This site on an N-acetyltransferase from Bacillota asks a binder to satisfy several kinds of chemistry at once. Strand backbone needs hydrogen-bond partners, aromatic and aliphatic side chains need cover from water, and charges of both signs lie among them. The binder is an 89-residue miniprotein. All complexes described here are models, and the binding outcomes are predicted from them rather than measured.

Target sequence: MNIVYEENNKRVAAYDGENLIGESKYNEFNDIWAANHTFVEPEYKGKGIAKQMLVTLVDAARQKGKKIRPICPFIKDQFEKNEGWSDVKYSGR

Starting binder: DDKEIADELAKIFKEAKDDEEKVEKMGKIAKKRFGADVEADDGAIVIMAKSRKDFMKIENFVKNSGSKELLELYNQGNIIVASDDASNN

Backbone model:
Amino acid sequence: MNIVYEENNKRVAAYDGENLIGESKYNEFNDIWAANHTFVEPEYKGKGIAKQMLVTLVDAARQKGKKIRPICPFIKDQFEKNEGWSDVKYSGR
Amino acid sequence: DDKEIADELAKIFKEAKDDEEKVEKMGKIAKKRFGADVEADDGAIVIMAKSRKDFMKIENFVKNSGSKELLELYNQGNIIVASDDASNN
Repeated sequence: MNIVYEENNKRVAAYDGENLIGESKYNEFNDIWAANHTFVEPEYKGKGIAKQMLVTLVDAARQKGKKIRPICPFIKDQFEKNEGWSDVKYSGR
Repeated sequence: DDKEIADELAKIFKEAKDDEEKVEKMGKIAKKRFGADVEADDGAIVIMAKSRKDFMKIENFVKNSGSKELLELYNQGNIIVASDDASNN
């Protein structure tokens, strides 16, 4: 299982070997990453892959000085539960 | 026909008095055309797809409908297409 930040594709991707089995996409507006799409293949659900992709996305945003605007429900829920990501959360105000 | 729908979505976004009116009117169109719900998020309107397949269909519609006005709203982040197709997230 390999989880990779793909800057040119504006996503974090999860691979099983060479097969793409998950992705966490964002749309970029200046310094804001609107995290709008989270997907995991049905056979790979329940293994914590979506959360691992989010950890990778947060790390990437930190390194690039970006803020994440949570849009999809999974990411909203994770940001509400994890106060340690407040430094990268876009608040809208 | 898709252009007419897209132009109507853009018109509602620009002319509605508040987010409640945007959600109500755009929501009816999104439900009918895509089976999707609509919600407001800090000045943006989010079209929430129920699956990855629907997410891709709605994004393709926004990008290829022929409505320059809707595409501009999308490119500005004023209209966002979103989905959550991960069961334990």

In the starting model, the binder's third strand, Ile80 to Asp85, pairs with the target backbone from Asn36 to Val40. Its second strand rests on the target's Ile71 and Pro73, and its third helix on the target's His37 and Phe39. Each variant is compared with the parent sequence, the best design at that point, and all changes are to the binder.

The first variant, V46Y, ranks far worse. Val46, on the binder's second strand, packs against the target's Ile71, whereas tyrosine leaves the model with no reliable binding arrangement. A large ring may not fit where the compact valine sits.

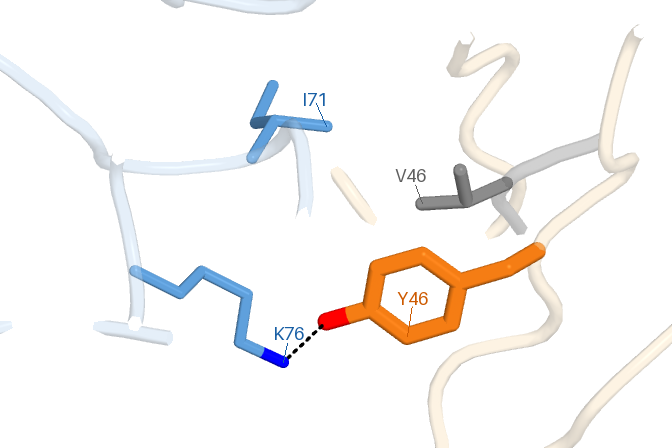
V46Y near the target's Ile71 and Lys76, with the old side chain gray, the new one orange and target residues blue. Throughout, dashed lines are the polar contacts of just the one model drawn; a bond that most other predictions lack is treated as absent in the text.

Combining V46S, F55S, I80Q and S83Y is also predicted to bind much more weakly, and again the binder cannot be placed with confidence. The parent's Val46 and Ile80 cover the target's Ile71, while its Phe55 and Ser83 engage the target's His37. Stripping hydrophobic cover and enlarging the serine are both plausible causes.

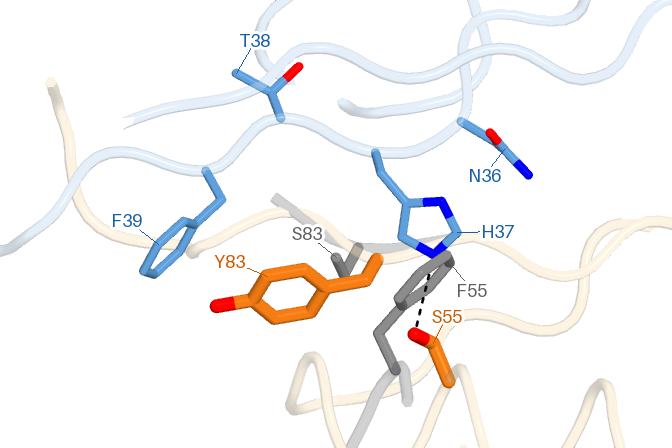
S83Y and F55S with the target's Asn36, His37, Thr38 and Phe39.

I80F ranks better. On the binder's third strand, isoleucine reaches only the target's Ile71. Phenylalanine keeps that contact and extends to the target's Phe29, Ala34 and Arg69. The broad ring appears to cover a mostly nonpolar patch that isoleucine leaves open. This variant becomes the parent sequence.

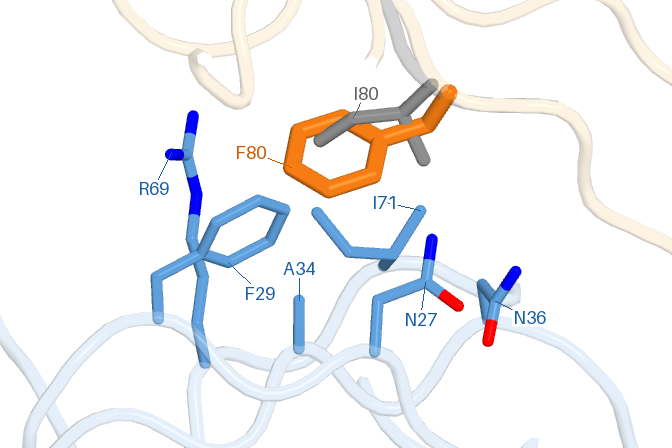
I80F among the target's Phe29, Ala34, Arg69 and Ile71.

Together, D41E, Y74K, A82V and S87A are predicted to destabilize the complex severely. Asp41, on the binder's first strand, forms salt bridges with the target's Arg69 and Lys76. The longer glutamate keeps the Lys76 bridge and a backbone hydrogen bond to Arg69, but loses the Arg69 bridge, and the binder's Phe80 also leaves that arginine. The new Val82 adds contact with the target's Ile71 and Cys72, while binder positions 74 and 87 are peripheral. Disruption around the arginine may matter, though no change is isolated.

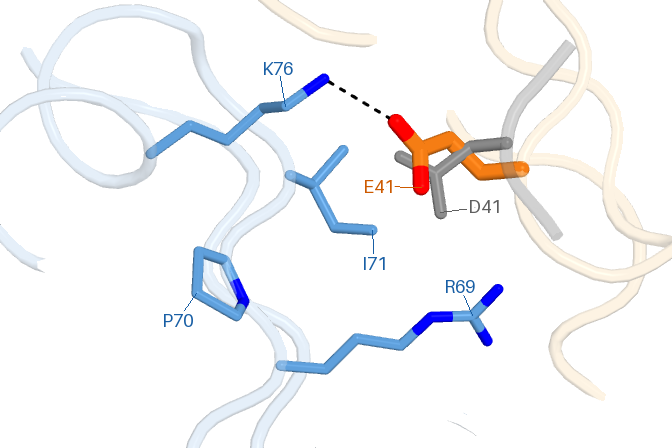
D41E with the target's Arg69, Pro70, Ile71 and Lys76.

S87G alone leaves the ranking essentially unchanged. The serine, in the binder's tail, only grazes the target's Phe74, and glycine only grazes the target's Lys45. The binder's Asp85 loses a backbone hydrogen bond to that lysine at no apparent cost. The parent is retained.

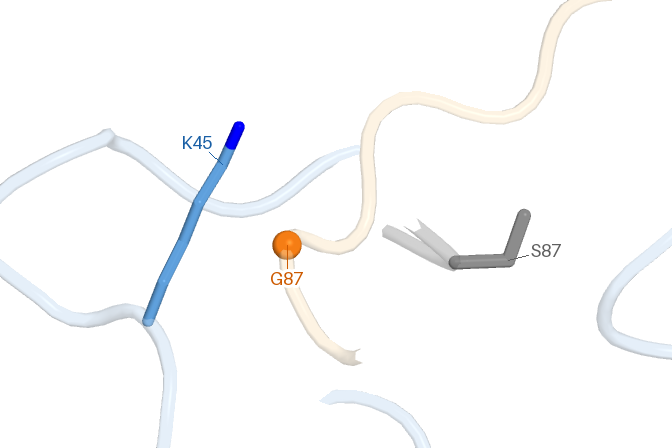
S87G near the target's Lys45, with the old binder overlaid on the new pose.

With S83W, the binder is predicted to bind more weakly. Its Ser83 pairs through the backbone with the target's Asn36 and Thr38 and hydrogen-bonds to the target's His37. Tryptophan preserves the pairing but trades the His37 bond for packing on that ring and the target's Phe39, from which the binder's Asp85 withdraws. The added surface apparently does not repay the lost polar contact and the rearranged neighbors.

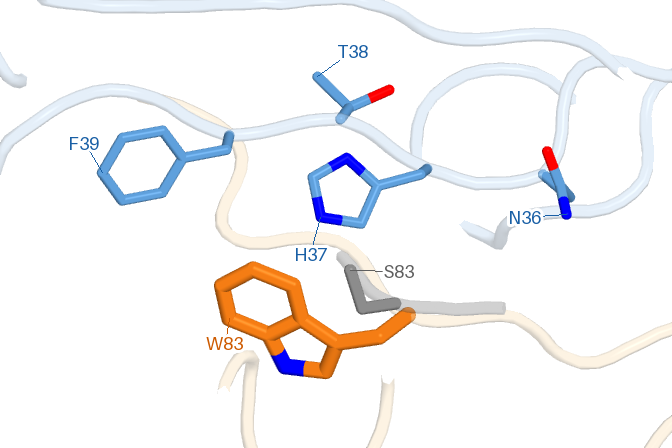
S83W beside the target's Asn36, His37, Thr38 and Phe39.

The pair R52Y and N88D ranks worse. Arg52, on the binder's third helix, lies on the target's His37 and Phe39 and forms a salt bridge with its Glu23, though it also comes close to its positive Arg11. Tyrosine keeps the packing and loses both charge interactions. In the binder's tail, Asp88 gains hydrogen bonds to the target backbone at Ile49 and Ala50. Losing the salt bridge without a polar replacement could explain the decline.

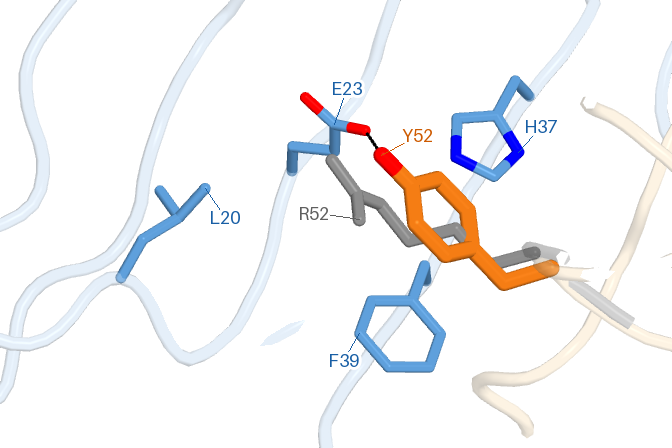
R52Y with the target's Leu20, Glu23, His37 and Phe39.

N75L makes no appreciable difference to predicted binding. On the binder's fourth helix, asparagine and leucine alike merely brush the target's Phe29, probably too lightly for the added hydrophobicity to count.

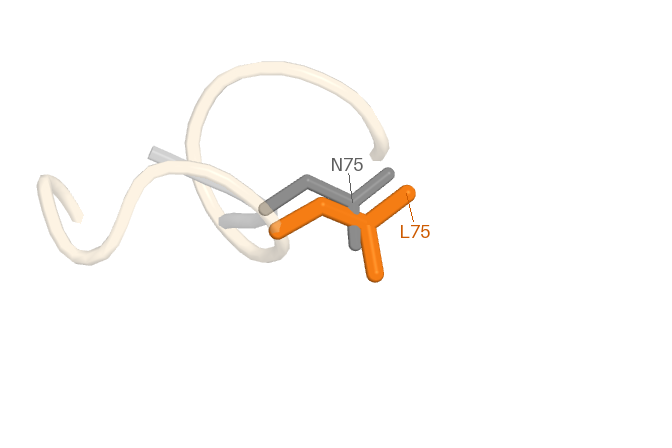
N75L, with no target residue near enough to draw.

A variant carrying D42S, R52K, F55Y and D84R is predicted to destabilize the complex. Asp84, on the binder's third strand, packs against the target's Pro73 and Phe74 and hydrogen-bonds to the Phe74 backbone. Arginine retains only a glancing contact with the proline, and its strand neighbors lose their pairing with the target's Thr38. The new Lys52 fails to keep the bridge to the target's Glu23, Tyr55 still rests on the target's His37, and Ser42 stays marginal. The loosened strand is a likely contributor.

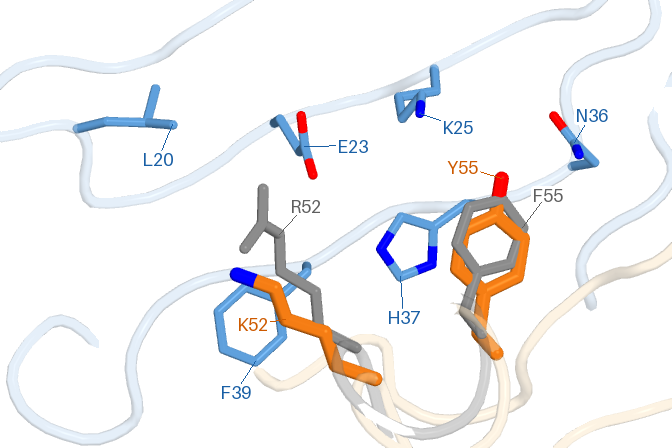
R52K and F55Y with the target's Glu23, Lys25, His37 and Phe39.

Predicted binding holds about level with E59V. The glutamate, on the binder's third helix, only skims the target's Asn27 and Asn36, and valine makes no lasting contact, so little is lost or gained.

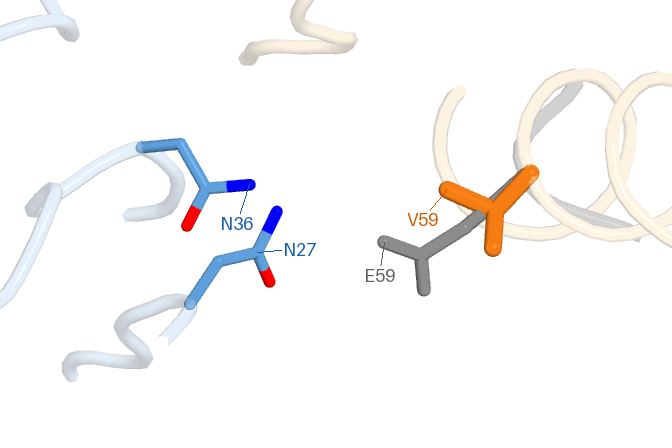
E59V near the target's Asn27 and Asn36.

F80I, S83D, D85Y and A86S together rank worse. Restoring isoleucine shrinks the binder's contact at position 80 to the target's Ile71 alone. Tyr85 packs widely, including on the target's Phe39 and Phe74, but gives up the aspartate's salt bridge with the target's Lys45. Both it and the new Asp83 lose backbone pairing with the target's Thr38, and Ser86 loses alanine's packing. The reversal at position 80 probably explains part of the drop, and the disturbed strand may add to it.

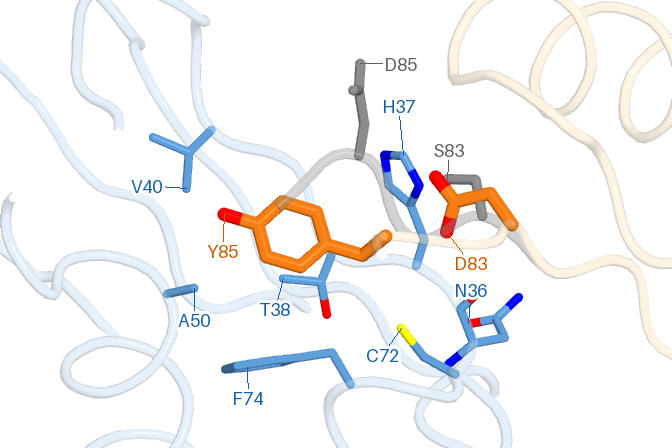
D85Y and S83D with the target's Asn36, His37, Thr38, Val40 and Phe74.

On its own, N88D ranks about the same as the parent sequence. Both side chains hover near the target's Lys45, and the backbone hydrogen bonds seen alongside R52Y do not recur. This suggests that the tyrosine was the liability in that pair.

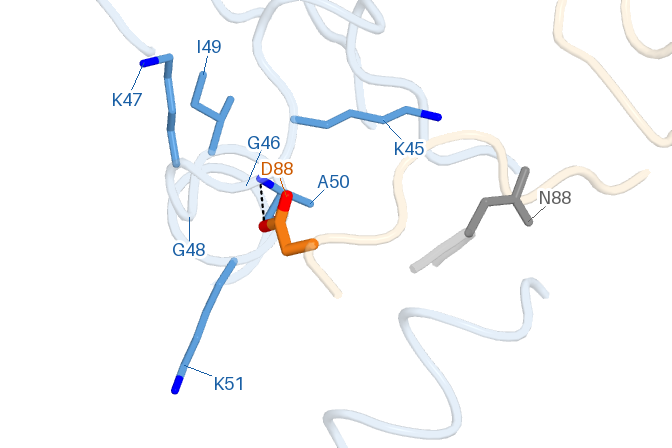
N88D near the target segment from Lys45 to Lys51, with the old binder overlaid on the new pose.

R52H with A86S is predicted to bind more tightly. The binder's His52 keeps arginine's packing on the target's His37 and Phe39 and adds a hydrogen bond to His37, while shedding both the Glu23 salt bridge and the proximity to Arg11. Tyrosine and lysine also shed those, so the new bond may be what distinguishes histidine. In the binder's tail, Ser86 keeps alanine's contact with the target's Thr38 and Val40, but not Phe39. Neither change is tested alone, and both enter the parent sequence.

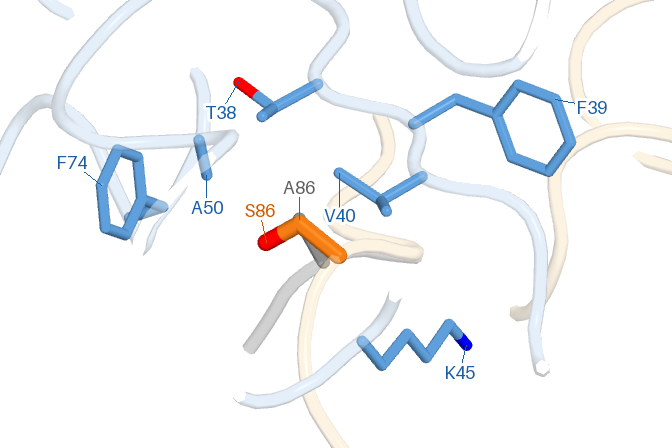
A86S with the target's Thr38, Phe39, Val40 and Lys45.

The combination M56E, I58V, Q76M and S87G is predicted to stabilize the complex, for reasons the contacts leave unclear. Binder positions 56 and 58, on the third helix, have no persistent target contact beforehand, and the new Glu56 actually approaches the like charge of the target's Glu23. The binder's Met76 and Gly87 remain peripheral, though its Asp84 gains packing on the target's Cys72. All four changes are carried forward.

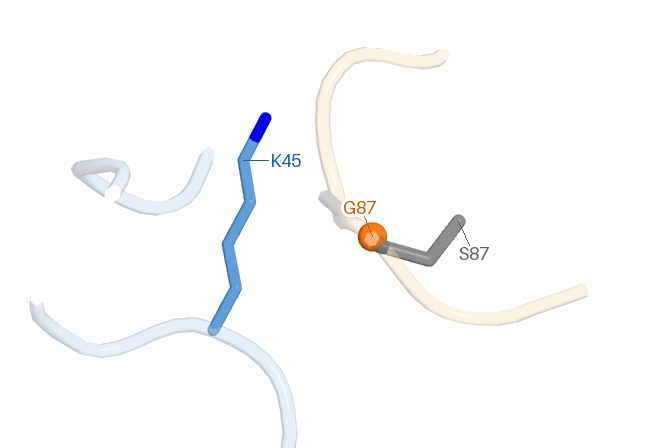
S87G near the target's Lys45.

D85S ranks far worse. The binder's Asp85 pairs with the backbone of the target's Thr38 and Val40, packs on its Phe39 and forms a salt bridge with its Lys45. Serine replaces all this with packing on Thr38, and the binder's Ser83 also loses its bond to that threonine. The carboxylate seems to pin the end of the strand, holding the backbone pairing in place.

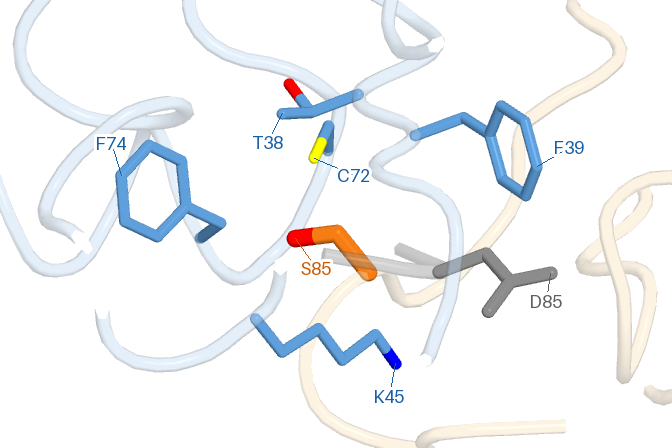
D85S with the target's Thr38, Phe39, Lys45 and Phe74.

M48W is predicted to weaken binding sharply. Met48, on the binder's second strand, rests on the target's Pro73. Tryptophan also reaches the target's Ile71, but the binder's Asp84 loses its packing on the target's Phe74. The rigid ring may crowd a space that flexible methionine fits, although the contacts only partly explain so large a drop.

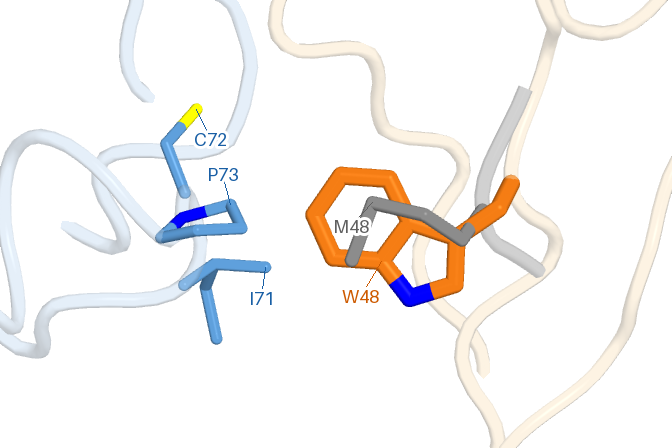
M48W against the target's Ile71, Cys72 and Pro73.

The best design carries R52H, M56E, I58V, Q76M, I80F, A86S and S87G. It ranks far better than the start, and its interface is modeled with confidence.

Final binder: DDKEIADELAKIFKEAKDDEEKVEKMGKIAKKRFGADVEADDGAIVIMAKSHKDFEKVENFVKNSGSKELLELYNMGNIFVASDDSGNN

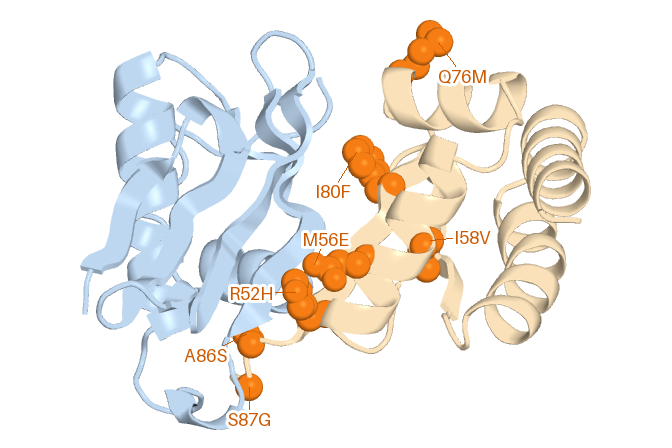
The whole final complex, with the target pale blue, the binder pale orange and side chains that differ from the start as orange spheres.

The predictions favor a binder strand paired with the target's Asn36, Thr38 and Val40. Along it, they favor phenylalanine at binder position 80 to cover the target's Phe29, Ala34, Arg69 and Ile71, a small hydrogen-bonding residue at 83 for the target's His37, and aspartate at 85 for the target's Lys45. Evidence from combined changes also supports aspartate at binder position 84 against the target's Phe74 backbone, aspartate at 41 between the target's Arg69 and Lys76, and histidine at 52 on the target's His37 and Phe39.

Over the target's Ile71 and Pro73, the models prefer the modest hydrophobic side chains of the binder's Val46 and Met48. They disfavor bulky aromatics at binder positions 46, 48 and 83, and changes that loosen the strand pairing, even when new packing appears. The single changes tried at the peripheral binder positions 59, 75, 87 and 88 have little predicted effect.